# Tuning a minibinder against an activator of HSP90 ATPase

The starting design was a 69-residue minibinder that lay with its first helix and a later loop against the target, an activator of HSP90 ATPase from Oceanospirillales (possibly a single domain of it). All structures and binding outcomes here came from computer prediction, and none was measured.

Target sequence: MKATMIFGAMFLSAISSAEVISQANEGFHIKSSVSVPVSAMQAYHGFIDIGSWWIEDHTWFGKAANLSLDPVAGGCFCEIDGDRQVQHMTVAYVNPGKAVRLTGGLGPLQQMGVSGTLSFQFVGISDTETMIVQEYRVSGYYSEGLDTLAAVVDQVQTAQLLSLQKRFVDES

Starting binder: MPPYIDPRVPDELAFLIANWLKFLGFKVGEDYAGLRIEPDPDDPDLYTVEFDGAAFLFDSNGVLAKRLR

Backbone model:
Amino acid sequence: MKATMIFGAMFLSAISSAEVISQANEGFHIKSSVSVPVSAMQAYHGFIDIGSWWIEDHTWFGKAANLSLDPVAGGCFCEIDGDRQVQHMTVAYVNPGKAVRLTGGLGPLQQMGVSGTLSFQFVGISDTETMIVQEYRVSGYYSEGLDTLAAVVDQVQTAQLLSLQKRFVDES
Amino acid sequence: MPPYIDPRVPDELAFLIANWLKFLGFKVGEDYAGLRIEPDPDDPDLYTVEFDGAAFLFDSNGVLAKRLR
């Protein structure tokens, strides 16, 4: 007798998707998406509060609270720990509640001299449901081929997007 | 297990290498336990790095040049 248990178990499991769209020696394209139970504007505001959801193991100095994102063109996605600091990415485009685009090499990709565009779209399904779509396009030179990094970058960025989703769905 | 960081390896390079390893999913502590870094005997621009059974070559700017195993 199991008719009532299916209702409670399947609310979020099919939302996360992640994929290496393409990869080659000179670059890769990854894409992932999640659904969150808030409006697009609320999803956007949660996103820009980046220290509240960015995974602490993927910081340079060990504290997510030291992260900030200034949501203006030319703004910094920065980490500051006393005298040490890193500009993780630069904000290239902001349309509040719709899209944010960042440029640069994320994490260790930074010292490789690659070009990168990290995009987030906030697709409002309703006043209480938004799909967040993340894409990262990276190009440049790497002696082993950038395709050798595509899977691990996809895994890391998928984990970040799941962390953002968790920020909204853990409120009960 | 204590780290082995050859004295010719700058502290900044060890830090950048540790960050790369964390990006790859390795758990590298602040004490660098289990981390070994030394100049490559055959190429003065490269460094041999070992951690948790894996081995790599890194360049002097802390970029992963090649995974050996």
């Amino acid at each position: 007798m199991k008719a009532t248990m299916i209702f409670g178990a399947m609310f979020l499991s099919a939302i996360s998707s992640a994929e290496v769209i393409s990869q080659a020696n000179e670059g890769f394209h990854i894409k992932s998406s999640v659904s969150v139970p808030v409006s697009a504007m609320q999803a956007y505001h949660g996103f820009i509060d980046i220290g509240s959801w960015w995974i602490e193991d993927h910081t340079w100095f060990g504290k997510a609270a030291n992260l900030s994102l200034d949501p203006v063109a030319g703004g910094c996605f920065c980490e500051i720990d006393g005298d040490r600091q890193v500009q993780h990415m630069t904000v290239a485009y902001v349309n509040p509640g719709k899209a944010v685009r960042l440029t640069g090499g994320l994490g260790p990709l930074q010292q490789m001299g690659v070009s990168g565009t990290l995009s987030f779209q906030f697709v409002g399904i309703s006043d209480t449901e938004t799909m967040i779509v993340q894409e990262y396009r990276v190009s440049g030179y790497y002696s082993e081929g950038l395709d050798t990094l595509a899977a691990v970058v996809d895994q890391v960025q998928t984990a970040q997007l799941l962390s953002l989703q968790k920020r909204f769905v853990d409120e009960s | 297990m204590p780290p082995y960081i050859d004295p010719r390896v700058p502290d900044e390079l060890a830090f950048l290498i540790a960050n790369w390893l964390k990006f790859l999913g390795f758990k590298v502590g602040e004490d660098y336990a289990g981390l070994r870094i030394e100049p490559d005997p055959d190429d003065p621009d490269l460094y041999t790095v070992e951690f948790d059974g894996a081995a790599f070559l890194f360049d002097s700017n802390g970029v992963l040049a090649k995974r050996l195993r």

Along the binder's helix, Phe15 and Leu16 rested on the target's Trp60, with Phe15 also reaching Phe61. The binder's Trp20, Phe23 and Leu24 covered a hydrophobic target patch formed by Pro108, Met112, Leu149, Val152, Val153 and Val156. Binder loop residues 61 to 64 ran past the target's Gln111, Met112 and Tyr142, making hydrogen bonds that involved backbone atoms.

Each round mutated the parent, meaning the best design so far, and was judged against it. Mutated positions always belong to the binder.

## Round 1: Phe23Met + Asn61Gln

Phe23 covered the target's Pro108, Val152, Val153 and Val156, and Asn61 hydrogen-bonded to the backbone of target Gln111. The modelled interaction held steady, and the parent stayed. Met23 kept only Pro108, and Gln61 merely grazed Gln111. The contacts do not explain why these losses cost so little.

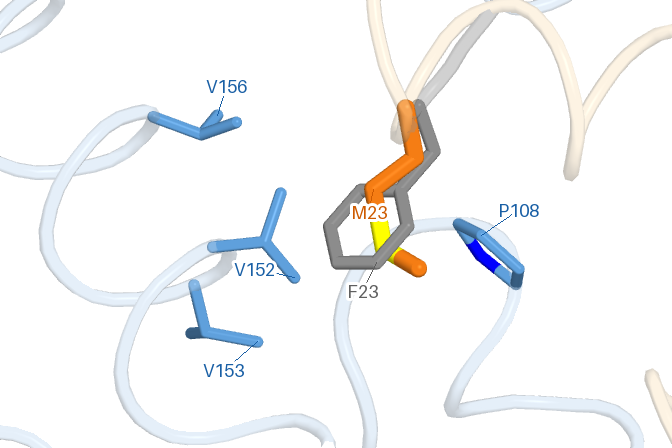
Phe23Met beside target Pro108, Val152, Val153 and Val156, with the old side chain gray, the new one orange and target residues blue. Throughout, dashed lines are the polar contacts of just the one model drawn; the text counts only contacts that most of the models share.

## Round 2: Phe15Leu + Trp20His

Phe15 lay against the target's Trp60 and Phe61, and Trp20 against its Pro108, Met112 and Leu149. The modelled interaction got weaker, and the variant could not be placed with confidence. A smaller, more polar histidine may suit that greasy patch poorly, though the two mutations were not separated.

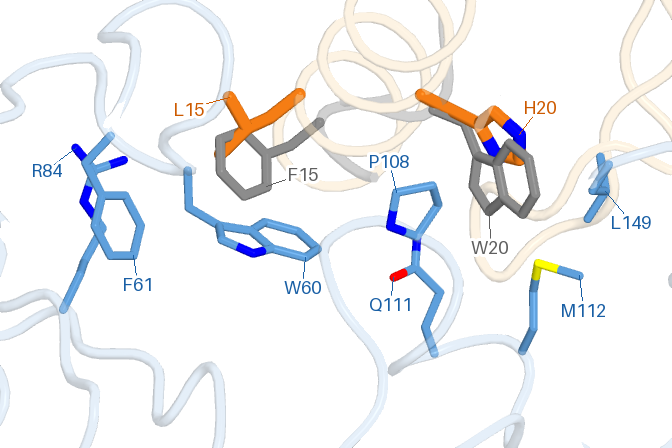
Phe15Leu and Trp20His with target Trp60, Phe61, Pro108, Met112 and Leu149.

## Round 3: Asn19Phe + Trp20Phe + Lys22Gln + Phe23Met

Asn19 brushed the target's Trp60, and Lys22 its His58 and Thr59, while Trp20 and Phe23 covered the hydrophobic patch. This combination weakened the modelled interaction and gave no reliable pose. With four neighbouring helix positions changed at once, none could be singled out.

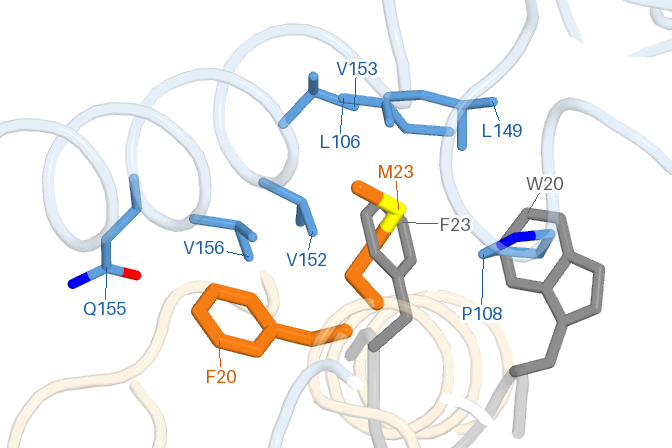
Trp20Phe and Phe23Met near target Pro108, Leu149, Val152 and Val156.

## Round 4: Phe23Tyr + Glu30Trp

Phe23 sat on the target's Pro108 and three valines, whereas Glu30, in a loop, had no lasting target contact. The modelled interaction got stronger, and this variant became the parent. Tyr23 retained Pro108, Val153 and Val156, and Trp30 settled onto target Phe61 and Gly62. The broad indole ring probably buried additional surface, although the tyrosine may also have contributed.

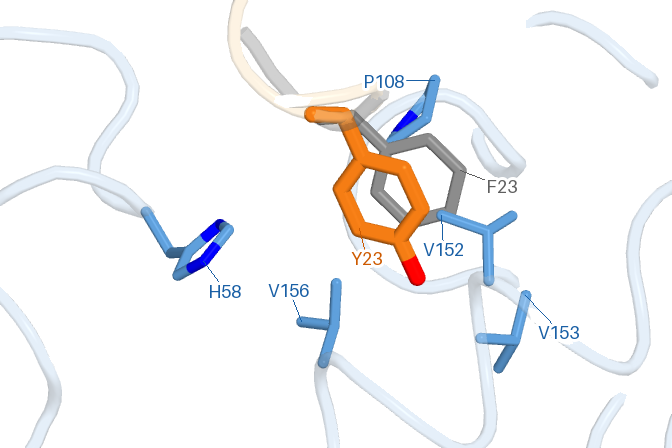
Phe23Tyr among target His58, Pro108, Val152, Val153 and Val156.

## Round 5: Phe15Glu + Val63Asn

Phe15 touched the target's Trp60 and Phe61, and Val63 its Gln111 and Met112. The result was a much weaker modelled interaction. Glu15 kept Phe61 and formed a salt bridge with target Arg84 but lost Trp60, which the binder's Asn19 now contacted. Asn63 kept only Met112. The salt bridge apparently could not repay placing two polar groups against nonpolar surface.

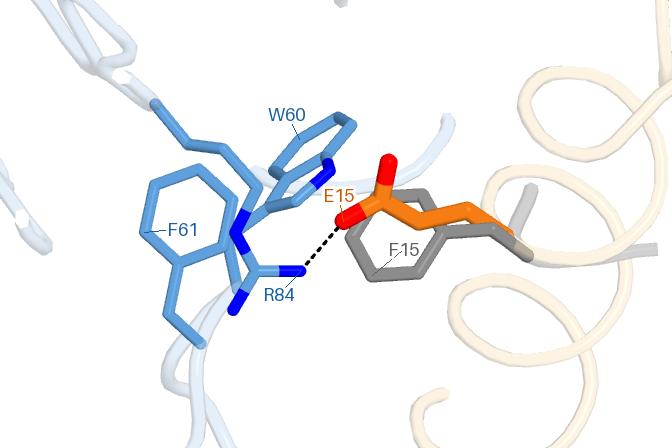
Phe15Glu with target Trp60, Phe61 and Arg84.

## Round 6: Tyr23Met + Leu64Val

Tyr23 lay on the target's Pro108, Val153 and Val156, and Leu64 made a backbone hydrogen bond to target Tyr142. The modelled interaction weakened. Met23 again reached only Pro108. Val64 leaned on Met112 and Tyr142 without the hydrogen bond, while the binder's Ala65 gained one to target Ser143. Reduced coverage of the valines may have mattered, but a similar loss was tolerated in round 1.

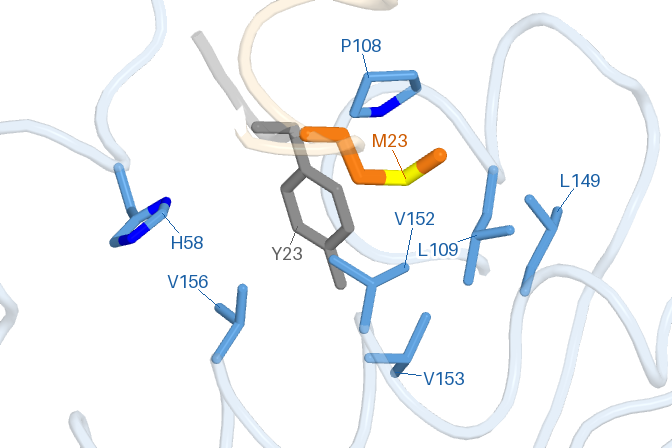
Tyr23Met facing target Pro108, Val152, Val153 and Val156.

## Round 7: Leu16Lys + Leu64Phe

Leu16 rested on the target's Trp60, and Leu64 held the backbone bond to its Tyr142. Here the modelled interaction came out weaker, and the binder shifted. Lys16 only skimmed Gln111, and Phe64 met Val152. The binder's Phe15 lost both aromatic partners, and its Tyr23 left Val153 for Leu106. New hydrogen bonds, from binder Asn19 to target Gln111 and binder Tyr23 to target His58, seemingly did not make up for the lost packing.

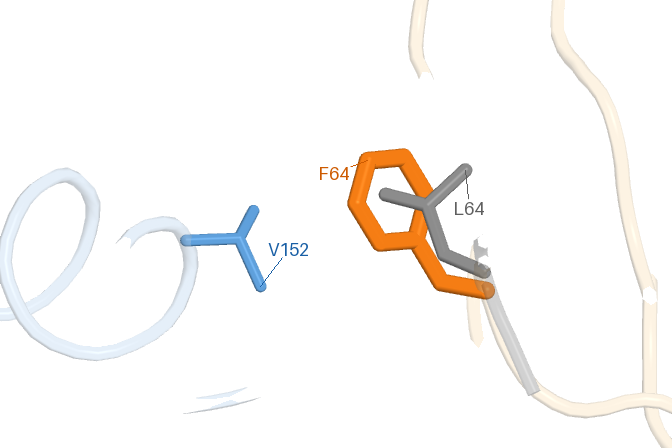
Leu64Phe near target Val152, with the old binder laid onto the new pose.

## Round 8: Leu16Glu + Leu64Phe

The same two leucines were replaced, one from against target Trp60 and the other from beside target Tyr142. Again the modelled interaction got weaker. Phe64 kept the backbone bond and reached Leu149, and the binder's Asn19 and Trp30 gained Trp60, but Glu16 made only glancing contact with Trp60 and Gln111. Either charge may be unwelcome at position 16, although both rounds also carried Phe64.

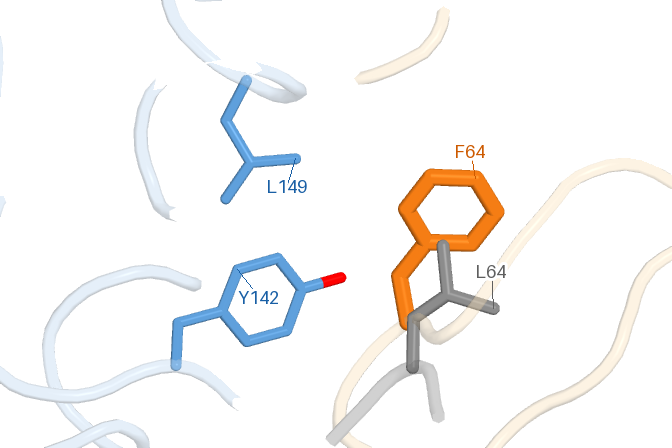
Leu64Phe with target Tyr142 and Leu149.

## Round 9: Phe15Leu + Asn19Met

Phe15 contacted the target's Trp60 and Phe61, while Asn19 scarcely reached Trp60. The pair strengthened the modelled interaction and was carried forward. Leu15 kept both partners, and Met19 spanned Trp60, Gly107 and Pro108. Elsewhere, binder Leu16 gained target Gln111, binder Tyr23 gained His58, and binder Trp30 gained Trp60. A flexible, nonpolar methionine plausibly filled the space between the target's aromatic loop and its hydrophobic patch. Leucine's acceptability here also cast suspicion on His20 in round 2.

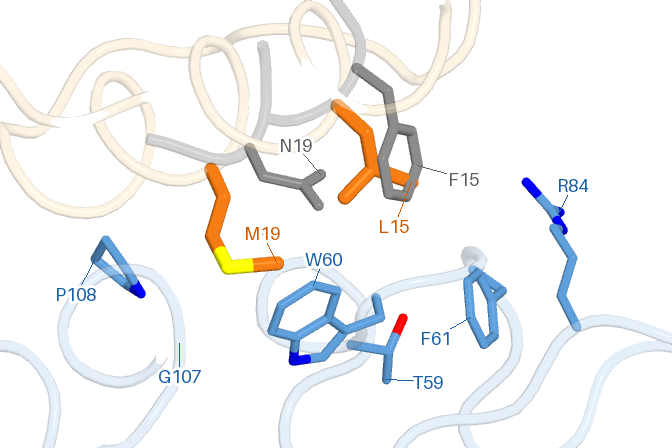
Phe15Leu and Asn19Met with target Trp60, Phe61, Gly107 and Pro108.

## Round 10: Leu16Gln + Met19Ser

Leu16 now touched the target's Trp60 and Gln111, and Met19 its Trp60, Gly107 and Pro108. The modelled interaction lost strength. Gln16 kept both contacts and added a hydrogen bond to the Pro108 backbone, but Ser19 lost Gly107, and the binder's Leu15 came off Trp60. Serine was probably too short to fill the space that methionine had occupied.

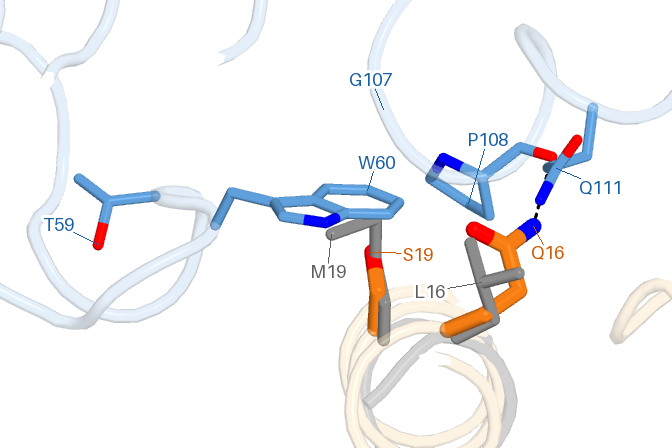
Leu16Gln and Met19Ser near target Trp60, Gly107, Pro108 and Gln111.

## Round 11: Leu64Met + Ala65Leu

Leu64 bonded through its backbone to the target's Tyr142, and Ala65 lay at the fringe of target Glu144. The modelled interaction was essentially unchanged, so the parent remained. Met64 preserved the bond, and Leu65 only brushed Ser143 and Glu144. A backbone bond can survive a side-chain swap, which likely explains the tolerance.

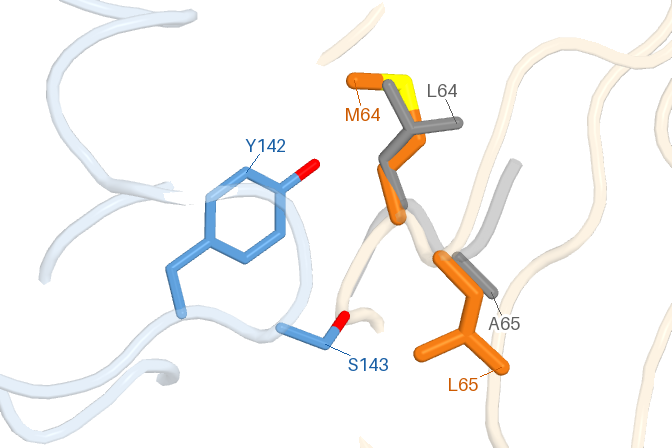
Leu64Met and Ala65Leu beside target Tyr142 and Ser143.

## Round 12: Leu16Trp + Tyr23Leu

Leu16 contacted the target's Trp60 and Gln111, and Tyr23 by now reached its His58, Gly107, Pro108, Val152 and Val156. Little changed in the strength of the modelled interaction, and the parent was kept. Trp16 only grazed its two neighbours, while Leu23 covered Pro108, Val152 and Val153. Binder Met19 traded target Gly107 for Thr59, and binder Asn61 bonded to the target's Gln111 backbone. Position 23 apparently did not strictly need a ring.

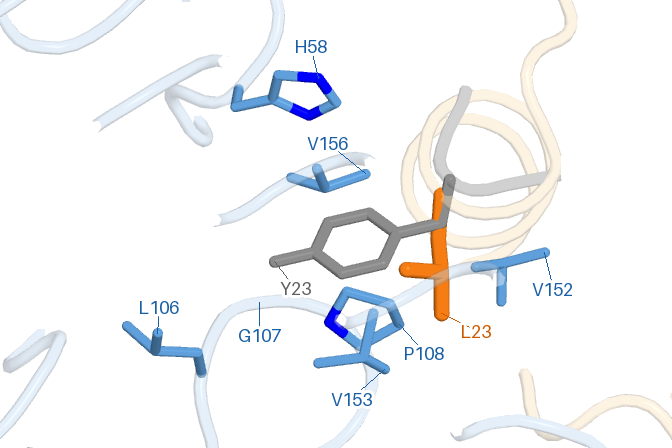
Tyr23Leu with target His58, Gly107, Pro108, Val152, Val153 and Val156.

## Round 13: Lys22Glu + Trp30Lys + Asn61Ser + Leu64Arg

Trp30 lay across the target's Asp57, Trp60, Phe61 and Gly62, and Leu64 bonded to its Tyr142. Lys22 lightly touched target Asp57 and His58, and Asn61 target Gln111. The modelled interaction became far weaker, with no dependable pose. Losing the tryptophan's broad contact was a likely cause, though glutamate near the acidic Asp57, or either other mutation, could have added to it.

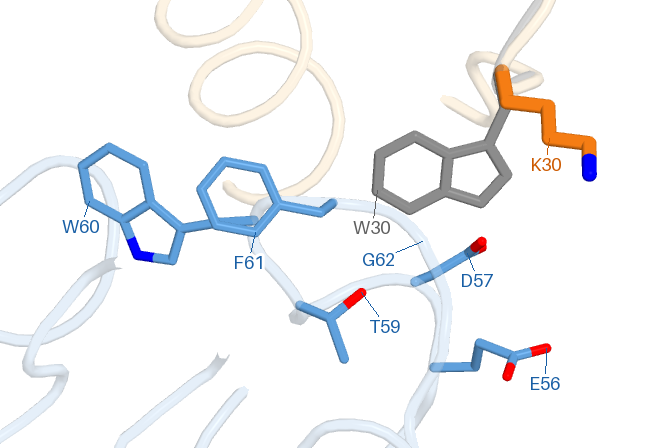
Trp30Lys near target Asp57, Trp60, Phe61 and Gly62, with the variant laid onto the parent's pose.

## Round 14: Trp30Asp + Val63Ile

Trp30 covered the target's loop around Trp60, and Val63 sat on target Met112 and Tyr142. The modelled interaction weakened sharply. Ile63 kept both partners, but Asp30 made no persistent contact. The binder's Leu15, Met19 and Tyr23 lost target Trp60, Pro108 and His58 respectively, although binder Lys27 gained a salt bridge to Asp57. This suggested that Trp30 helped seat the whole helix.

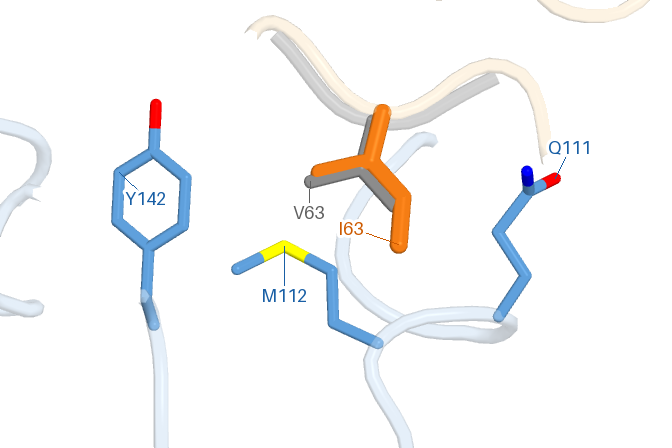
Val63Ile with target Gln111, Met112 and Tyr142.

## Round 15: Leu16His + Trp20Phe + Lys22Arg + Asp45Asn

Leu16 touched the target's Trp60 and Gln111, and Trp20 its Pro108, Met112 and Leu149. Lys22 skimmed target Asp57 and His58, and Asp45 had no regular contact. A stronger modelled interaction made this the new parent. His16 kept both partners and added a backbone hydrogen bond with Gln111, and Phe20 matched the tryptophan's contacts. Arg22 stayed peripheral, and Asn45 stayed clear of the target. Histidine may suit a spot between an aromatic ring and a polar amide, but no mutation was tested alone.

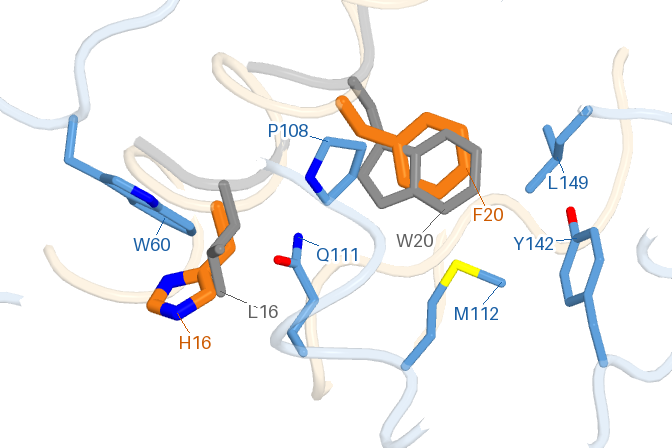
Leu16His and Trp20Phe with target Trp60, Pro108, Gln111, Met112 and Leu149.

## Round 16: Ala55Val + Phe56Leu

Both residues lay in the binder's third strand, without consistent target contact. The modelled interaction stayed level, and the parent stood. Val55 and Leu56 were likewise out of contact, presumably why these conservative swaps mattered little.

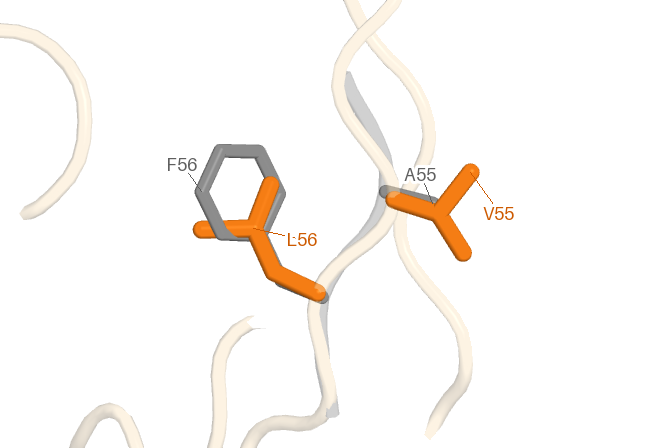
Ala55Val and Phe56Leu, with no target residue close enough to draw.

## Round 17: Lys27Pro + Trp30Glu

Lys27 just reached the target's Asp57, and Trp30 lay on its Trp60, Phe61 and Gly62. The modelled interaction got much weaker. Pro27 lost contact, and Glu30 only brushed Phe61 and Gly62. Binder Leu15 lost target Trp60, binder Phe20 lost Leu149, and binder Tyr23 slid from His58 to Val153. Proline may have distorted the loop, but the echo of round 14 pointed to the missing tryptophan.

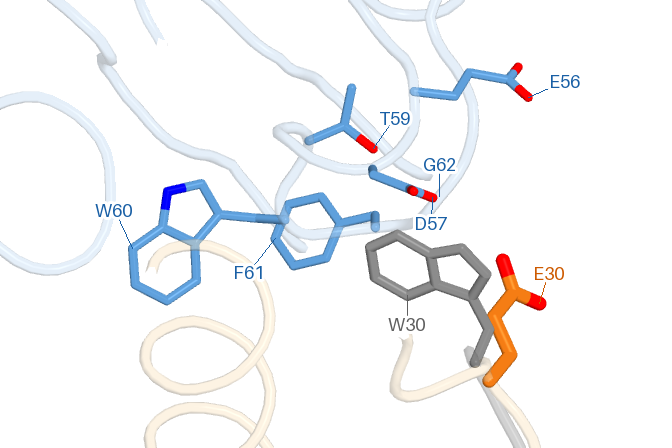
Trp30Glu with target Asp57, Trp60, Phe61 and Gly62.

## Round 18: Leu64Val + Ala65Ile

Leu64 supplied the backbone bond to the target's Tyr142, and Ala65 barely met target Glu144. No real change in the modelled interaction followed, and the parent was retained. Val64 kept the bond, and Ile65 remained marginal. This hinted that Met23 had been the greater problem in round 6, though the parents differed.

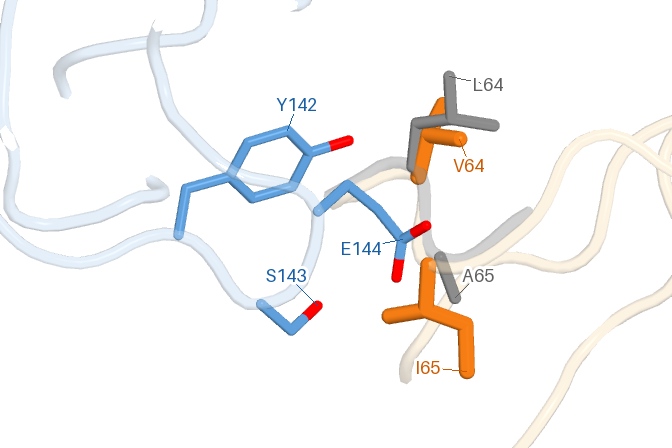
Leu64Val and Ala65Ile beside target Tyr142, Ser143 and Glu144.

## The final design

The best design came from round 15 and carried Phe15Leu + Leu16His + Asn19Met + Trp20Phe + Lys22Arg + Phe23Tyr + Glu30Trp + Asp45Asn. Its modelled interaction was far stronger than the starting design's, and its interface was predicted with confidence.

Final binder: MPPYIDPRVPDELALHIAMFLRYLGFKVGWDYAGLRIEPDPDDPNLYTVEFDGAAFLFDSNGVLAKRLR

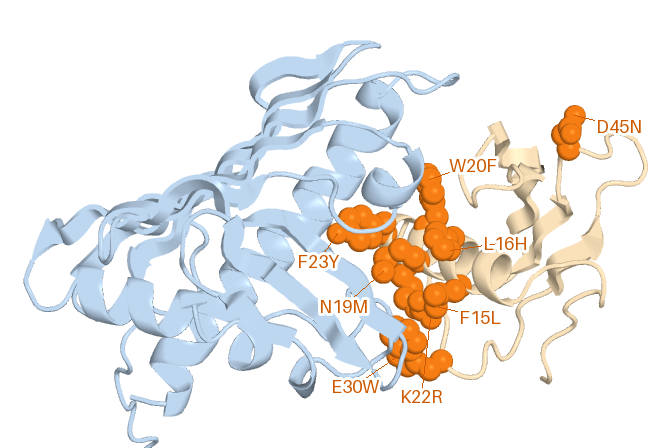
The whole final complex, with the target pale blue, the binder pale orange and side chains that differ from the start as orange spheres.

## What this target wants from a binder

The predictions favored nonpolar cover across both the target's Trp60 loop and its patch around Pro108. On the loop side, that meant tryptophan at binder position 30, leucine or phenylalanine at 15, and methionine at 19 to bridge the two regions. Over the patch, it meant phenylalanine or tryptophan at 20, tyrosine or another bulky hydrophobic residue at 23, and Leu24 against target Val152. Histidine fitted binder position 16, between target Trp60 and Gln111.

In the binder's later loop, the predictions favored valine at 63 and backbone hydrogen bonds from positions 62 and 64 to target Gln111 and Tyr142. Binder positions 55, 56, 64 and 65 accepted modest aliphatic swaps.

The predictions disfavored variants with a charge at binder position 15, 16 or 30, histidine at 20, serine at 19, asparagine at 63, or phenylalanine or arginine at 64, although each came with other mutations. Every variant that gave up Trp30 had a much weaker modelled interaction, and new salt bridges never rescued lost hydrophobic packing.